# Substitutions in a minibinder against ribosomal protein bL21

The target, bacterial large ribosomal subunit protein bL21: MEAVQSVRAIIEAGGKQYEVAPGTVLRVEKLDIDEGSTFETDKVLMVRTADRVLFGTPYVEGAKVTATVVKHGRGRKLIVFKFKPKKRYMRKKGHRQWFTELLIDTIVVPATN

The starting design, a minibinder of 70 residues: DSEVINEVKEELLRQNASKGRPVREVKRKKDYASFRVDFKRDGKNYYRLINVYKNKKGLFFEFEQLPRPQ

Predicted starting complex, target first:
């Protein structure tokens, strides 16, 4: 039971990095993948297990993280106000921060020497 | 204090030395260090800064995207 918590990875998505483990729920920039479908990425910056840490340069070769797409949504309101009202156009549509919520399923740790 | 961070450094060296990827300690504090790893990809030179923080919850890592001019 404790062994499940010993595997963690850092993945890169949308120019950001997220530390994840099986069971982690996170929101990334929208992915074009249907809800309920599997998302897989090899953009793995680091993998940590109970006895070792693998570092990517730039990514850990052979590592993968799989996740289930839980839902897509919108809702980052942070862009509502720019500093200055340099605005001309302030439509929330089109370029809004759509997100995809992922439930992390598996972290594939490469066999390594 | 710095034993855990030294273990990170040794592991970075172990993983990269056999592949010709220099590892350099750029900064070190009691609970923090920054390491630089130089590497090549598709004939171009890059480097990555790996920041390591130690706190009550353990080790945390941050990877800086600092592309080098080639």
């Amino acid at each position: 039971m404790e062994a499940v918590q010993s595997v963690r990875a850092i993945i890169e998505a949308g120019g950001k990095q997220y530390e994840v483990a099986p069971g982690t729920v996170l929101r990334v920039e929208k992915l074009d993948i249907d809800e309920g479908s599997t998302f897989e990425t090899d953009k793995v910056l680091m993998v940590r297990t109970a006895d070792r840490v693998l570092f990517g340069t730039p990514y850990v070769e052979g590592a993968k993280v799989t996740a289930t797409v839980v839902k897509h949504g919108r809702g980052r309101k942070l862009i509502v106000f720019k500093f200055k009202p340099k605005k001309r156009y302030m439509r929330k549509k089109g370029h809004r921060q759509w997100f995809t919520e992922l439930l992390i399923d598996t972290i594939v740790v490469p066999a390594t020497n | 204090d710095s034993e855990v961070i030294n273990e990170v450094k040794e592991e970075l060296l172990r993983q990269n030395a056999s592949k010709g990827r220099p590892v350099r300690e750029v900064k070190r504090k009691k609970d923090y260090a920054s390491f630089r790893v130089d590497f090549k990809r598709d004939g171009k030179n890059y480097y990555r800064l790996i920041n390591v923080y130690k706190n009550k919850k353990g080790l945390f890592f941050e990877f800086e995207q600092l592309p080098r001019p080639q």

The site on the target comprised the strand residues Ile10, Glu12, Gln17, Leu45, Met46, Arg48, Val53, Leu54 and Phe55, together with a loop running through Gly56, Thr57, Pro58 and Tyr59. The binder faced it with its first helix, a loop, and strands 2, 3 and 4. All structures and binding effects here were computed, not measured, and may be mistaken.

Each round altered the working design, meaning the best design up to that point, and was compared with it. Substitutions always refer to the binder.

## Round 1: I50K

Ile50, in binder strand 3, rested against the target's Phe55. With lysine there, predicted affinity fell steeply. The variant had no reliable bound structure from which to read new contacts. A charged amine was probably a poor neighbor for the aromatic ring, and the starting sequence remained the working design.

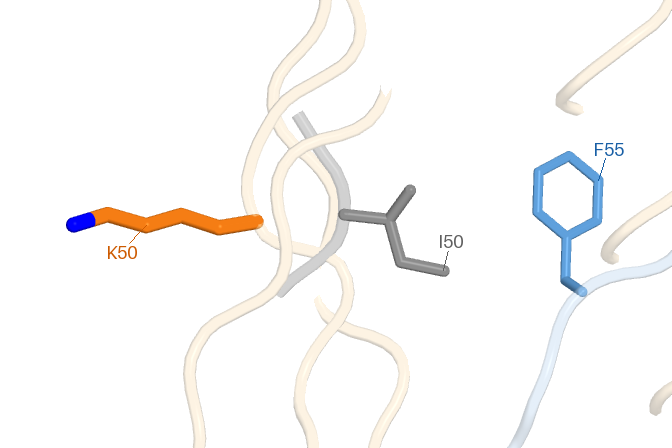
I50K overlaid on the earlier pose near target Phe55, with the old side chain gray, the new one orange and target residues blue. Throughout, dashed lines are the polar contacts of just the one model drawn; the text counts only contacts that most of the models share.

## Round 2: F61M and F63K

Both positions lay in binder strand 4. Phe61 touched the target's Met46 and Phe55, while Phe63 touched those residues plus Ile10 and Leu45 and made a backbone hydrogen bond to Gln17. The double variant ranked far lower and was dropped. Its placement was uncertain. Removing both rings and bringing a charge to a hydrophobic patch could explain this, though the two effects could not be separated.

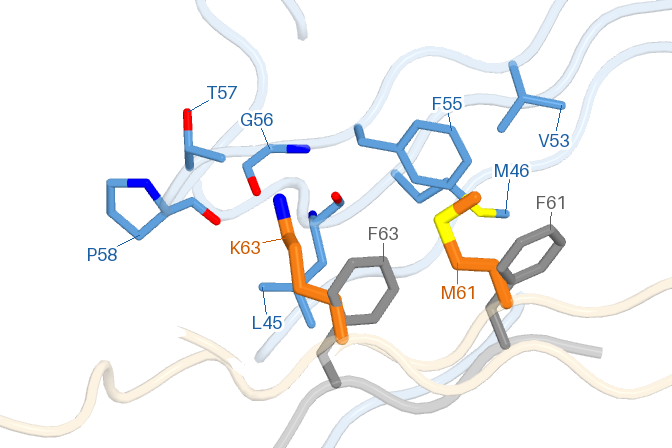
F61M and F63K overlaid on the earlier pose, with target Leu45, Met46, Phe55 and Pro58.

## Round 3: F61V

Binder Phe61, the ring against target Met46 and Phe55, was changed alone to valine. Predicted binding was much weaker, so phenylalanine stayed. No dependable pose emerged. Valine is hydrophobic and suits a strand, but it was probably too short to reach the same partners.

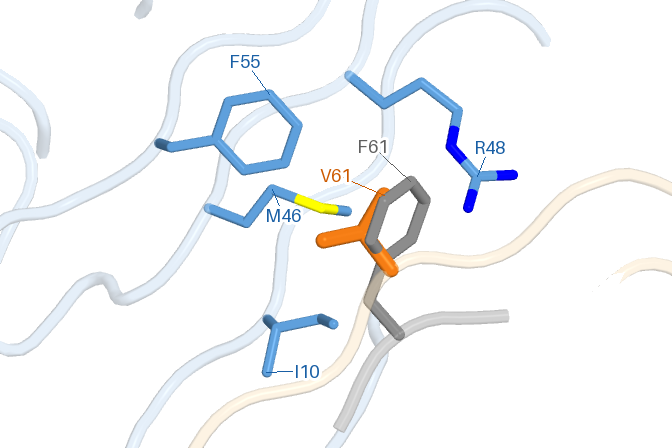
F61V overlaid on the earlier pose, with target Ile10, Met46, Arg48 and Phe55.

## Round 4: F63S

Serine replaced binder Phe63, which lay among the target's Ile10, Leu45, Met46 and Phe55. The substitution was computed to be strongly unfavorable and was rejected. The complex could not be modelled with confidence. Serine could in principle keep the backbone bond to target Gln17, so the likelier loss was the ring's nonpolar surface.

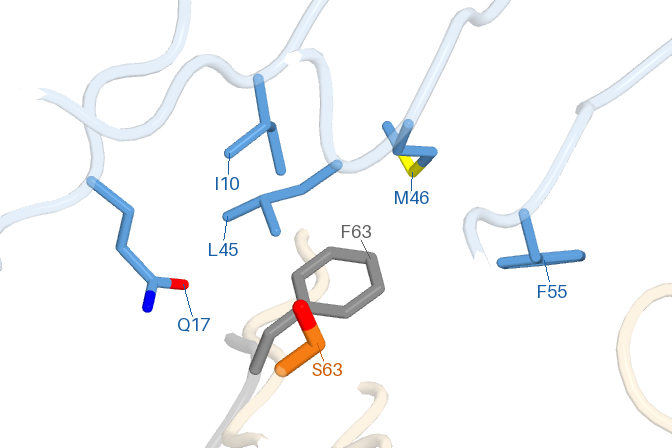
F63S overlaid on the earlier pose, with target Ile10, Gln17, Leu45, Met46 and Phe55.

## Round 5: Q15L

Gln15, on the binder's first helix, hydrogen-bonded to the backbone of target Val53 and Phe55 and leaned against Leu54. Leucine in its place ranked far lower and was discarded. The binding mode was left unresolved. Leucine's side chain cannot form hydrogen bonds, which probably left those backbone groups without a partner.

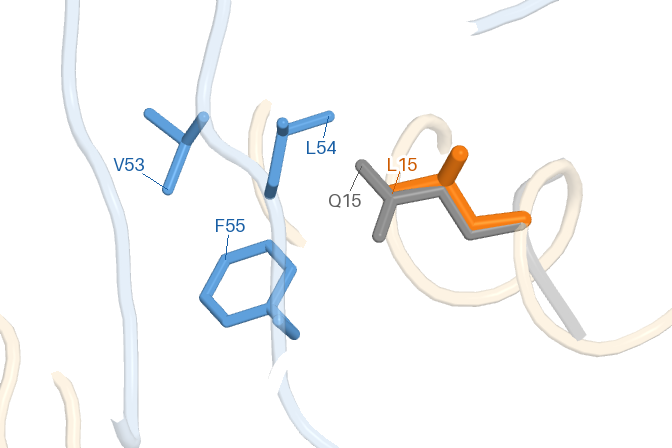
Q15L overlaid on the earlier pose, with target Val53, Leu54 and Phe55.

## Round 6: Q15E

The same binder glutamine, bonded to the target backbone at Val53 and Phe55, became glutamate. Predicted affinity fell sharply, and glutamine was retained. There was no trustworthy pose to inspect. Glutamate has nearly the same shape, but it is charged and cannot ordinarily donate a hydrogen bond. Together with the leucine result, this suggested a need for an amide that both donates and accepts.

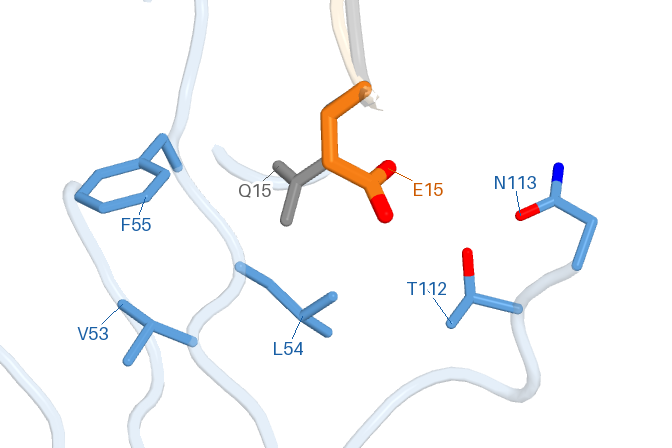
Q15E overlaid on the earlier pose, with target Val53, Leu54 and Phe55.

## Round 7: R48S and F63L

Binder Arg48, in strand 3, lay against target Pro58 and hydrogen-bonded to its backbone. It became serine, while binder Phe63, on the patch around target Leu45 and Met46, became leucine. Predicted binding was weaker, and neither substitution was kept. The new contacts were uncertain. Leucine may have partly replaced the ring's hydrophobic bulk, but its effect was entangled with that of serine.

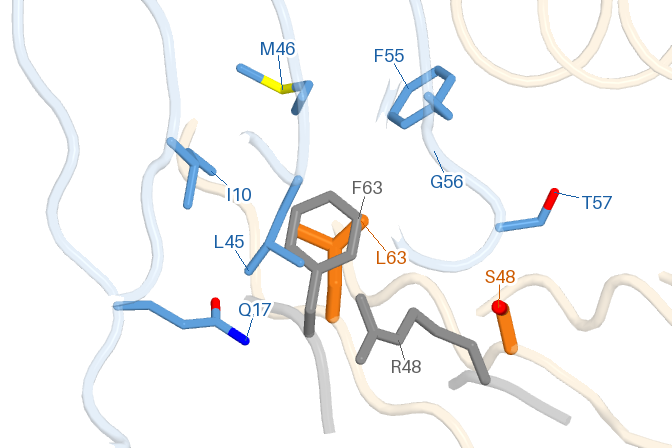
R48S and F63L, with target Ile10, Leu45, Met46, Phe55 and Thr57.

## Round 8: F63I

Isoleucine was substituted for binder Phe63, the neighbor of target Ile10, Leu45, Met46 and Phe55. This ranked far below the working design and was set aside. No convincing complex was obtained. Hydrophobicity alone seemed insufficient, perhaps because a smaller, branched side chain could not cover the same area as a flat ring.

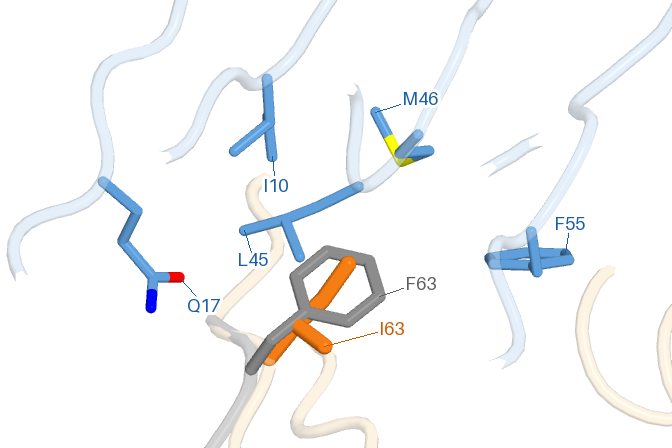
F63I overlaid on the earlier pose, with target Ile10, Gln17, Leu45, Met46 and Phe55.

## Round 9: L59R and E62L

In binder strand 4, Leu59 made a backbone hydrogen bond to the target's Arg48, and Glu62 only grazed target Gln17. The pair of substitutions was computed to be highly unfavorable and was not adopted. The variant's position was poorly defined. The new arginine might have been repelled by target Arg48, but the contacts did not establish a cause.

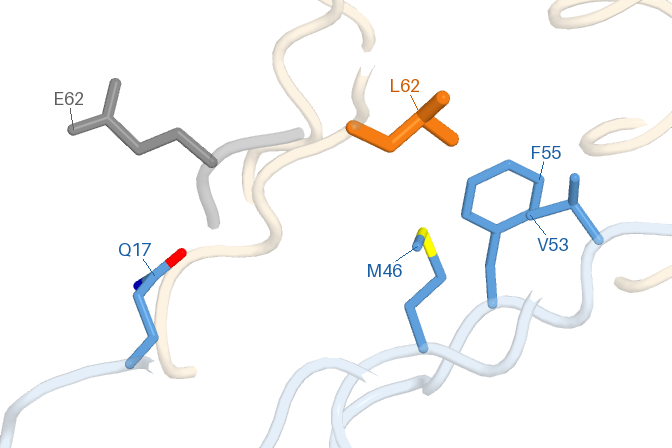
E62L overlaid on the earlier pose, with target Gln17, Met46, Val53 and Phe55.

## Round 10: I50F

Binder Ile50, beside target Phe55, was enlarged to phenylalanine. Predicted affinity dropped a long way, so isoleucine remained. The resulting pose was unreliable. Aromatic rings can pair well, but this one may have crowded its neighbors. With lysine also disfavored, the position appeared to suit a compact hydrophobic residue.

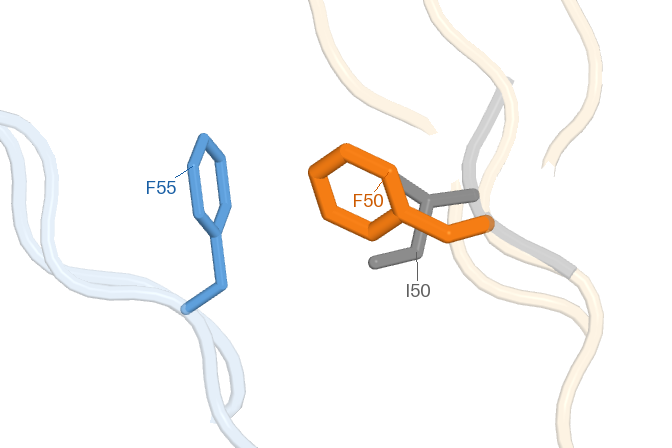
I50F, with target Phe55.

## Round 11: V8Y

Val8, on the binder's first helix, also touched target Phe55. The tyrosine variant ranked lower and was not carried forward. Its contacts could not be assigned with confidence. A bulky ring may have fitted poorly among the binder side chains already gathered around that target residue.

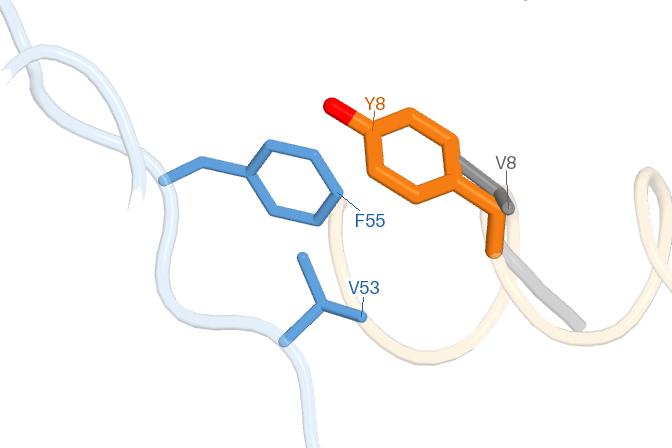
V8Y overlaid on the earlier pose, with target Val53 and Phe55.

## Round 12: E11R

Binder Glu11, a helical turn along from Val8, lay against target Phe55. Reversing its charge with arginine made predicted binding much weaker, and glutamate stayed. No firm binding mode was found. The original contact did not explain why charge should matter, although repulsion from the nearby target Arg52 was a possibility.

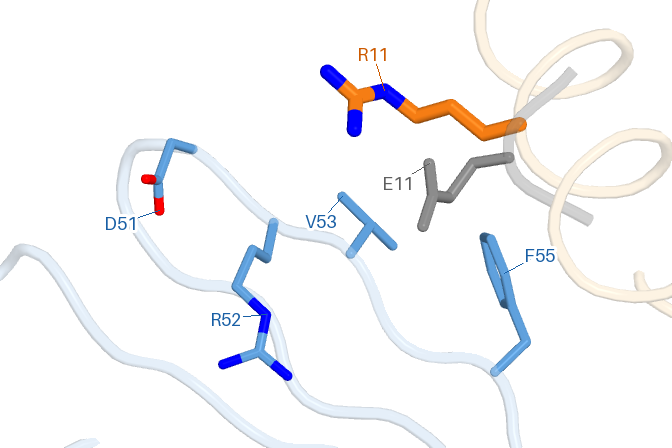
E11R, with target Asp51, Arg52, Val53 and Phe55.

## Round 13: F61Q and Q65R

Binder Phe61 sat against target Met46 and Phe55, and binder Gln65, farther along strand 4, hydrogen-bonded to target Glu12. With both replaced, the design ranked far lower and was abandoned. Its pose was too uncertain to show whether arginine paired with the glutamate. Loss of the ring could have sufficed, as F61V suggested, so little was learned about arginine itself.

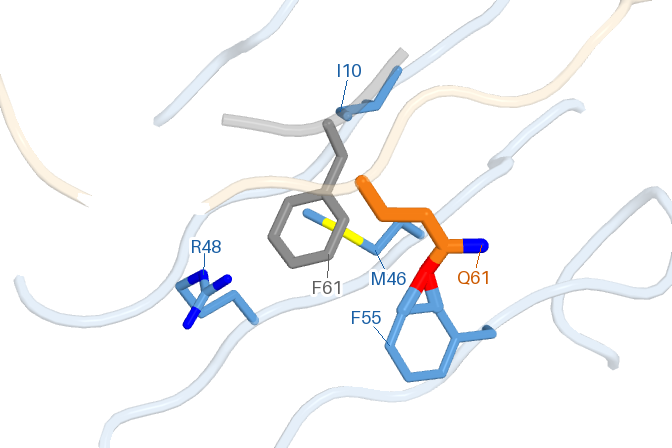
F61Q, with target Ile10, Met46, Arg48 and Phe55.

## Round 14: F63Y

Tyrosine added a hydroxyl to binder Phe63, the ring contacting target Ile10, Leu45, Met46 and Phe55. Predicted affinity fell heavily, and the substitution was rejected. The model offered no secure placement. The hydroxyl may have lacked room or a polar partner. Alongside serine and isoleucine, this pointed to a close requirement for both shape and nonpolar character.

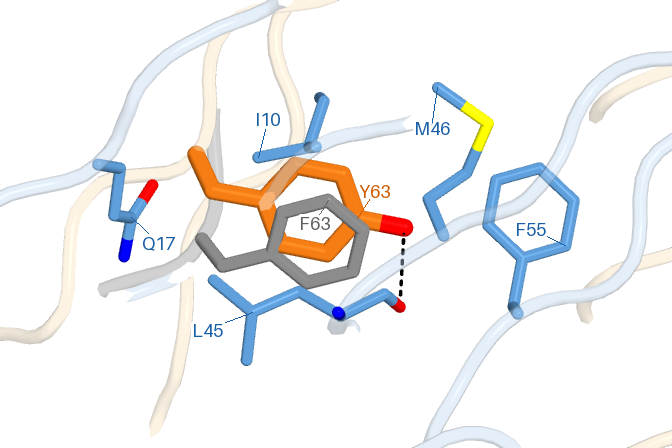
F63Y, with target Ile10, Gln17, Leu45, Met46 and Phe55.

## Round 15: E11F and F63E

Binder Glu11, next to target Phe55, became phenylalanine, while binder Phe63, on the adjoining hydrophobic patch, became glutamate. The exchange was computed to be very unfavorable, leaving the starting sequence as the working design. The bound arrangement was indeterminate. Burying a carboxylate at position 63 was a plausible cause, and E11F could not be judged separately.

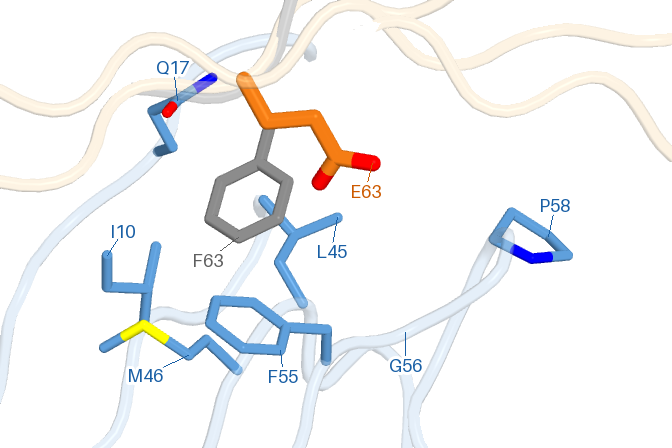
F63E overlaid on the earlier pose, with target Ile10, Leu45, Met46, Phe55 and Pro58.

## Round 16: R21N

Arg21, in a binder loop, hydrogen-bonded to target Thr57. With asparagine there, predicted affinity rose, and this variant became the working design. Asn21 only brushed Thr57, and binder Ile50 lost its contact with target Phe55. The contacts therefore did not explain the gain. One possibility was that holding a long, charged side chain in place had cost more than its hydrogen bond returned.

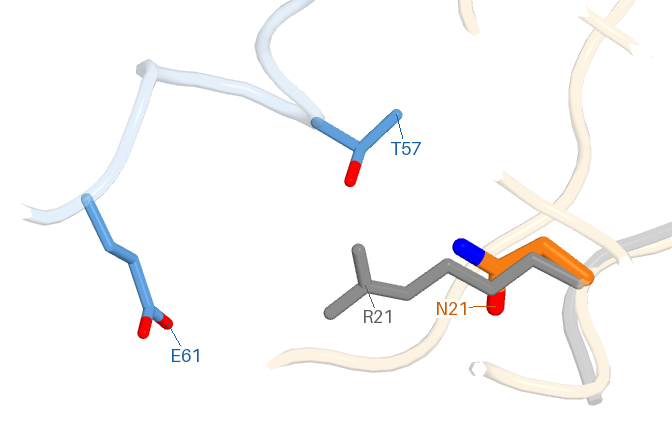
R21N, with target Thr57 and Glu61.

## Round 17: R48L, F60H and E62F

Binder Arg48 touched target Pro58 and bonded to its backbone. In strand 4, binder Phe60 and Glu62 made only glancing contact with target Glu19 and Gln17, respectively. The triple variant ranked higher, and all three substitutions joined R21N in the working design.

Leu48 gave up the hydrogen bond and just skimmed target Gly56 and Pro58, while His60 remained marginal at Glu19. Phe62 settled against target Gln17. Elsewhere, binder Gln65 gained contact with target Pro58, and binder Gln15 lost contact with Leu54. The new ring may have helped by covering the glutamine, but no substitution was tested alone.

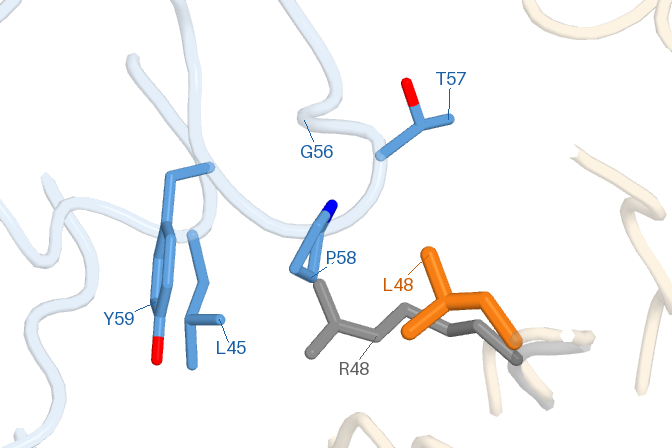
R48L, with target Leu45, Gly56, Thr57, Pro58 and Tyr59.

## Round 18: F39Y and Q65H

Phe39, in binder strand 2, lay against target Thr57 and Pro58. Binder Gln65 by then touched Pro58 but no longer showed its original bond to target Glu12. Predicted binding was stronger with tyrosine and histidine, and both were kept.

Tyr39 preserved the contacts of phenylalanine. His65 stayed against Pro58 and also hydrogen-bonded to Glu12. An imidazole offers both a flat face and a hydrogen-bond donor, which may have suited this spot, although the gain belonged to the pair.

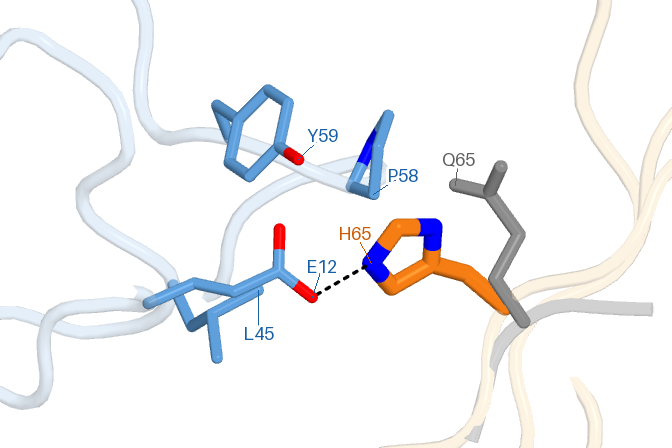
Q65H, with target Glu12, Leu45, Pro58 and Tyr59.

## The resulting design

The best design overall carried R21N, F39Y, R48L, F60H, E62F and Q65H. It ranked far higher than the start and had a confidently predicted interface, in which binder Ile50 again touched target Phe55.

Its sequence: DSEVINEVKEELLRQNASKGNPVREVKRKKDYASFRVDYKRDGKNYYLLINVYKNKKGLHFFFEHLPRPQ

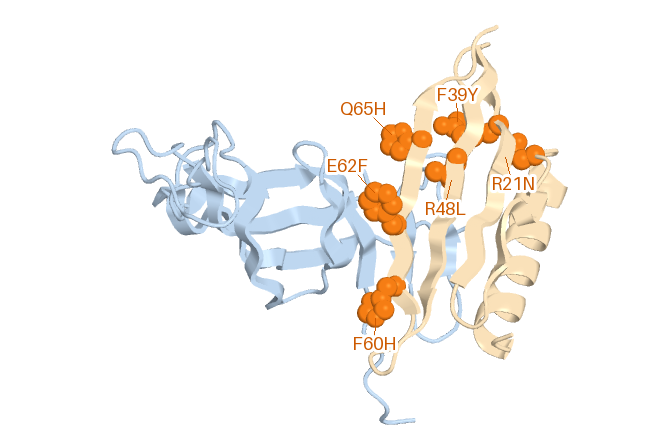
The whole final complex, with the target pale blue, the binder pale orange and the side chains that differ from the start as orange spheres.

## What this target wants from a binder

The predictions favored close hydrophobic coverage of target Phe55 and its neighbors Ile10, Leu45 and Met46. Binder positions 61 and 63 did best as phenylalanine, with the backbone at 63 bonded to target Gln17. Binder Ile50, Leu12 and Glu11 completed the surroundings of Phe55, and a glutamine at 15 supplied hydrogen bonds to the target backbone at Val53 and Phe55.

Around that core, the predictions favored a short asparagine over arginine at binder position 21. They also favored combinations that placed tyrosine at 39 against target Thr57 and Pro58, phenylalanine at 62 against Gln17, and histidine at 65 between Glu12 and Pro58. The binder's arginine hydrogen bonds to the target loop were dispensable.

The predictions argued against shrinking either core phenylalanine, adding even a hydroxyl at 63, replacing the amide at 15, putting a positive charge at 11 or 50, and introducing a large ring at 8 or 50.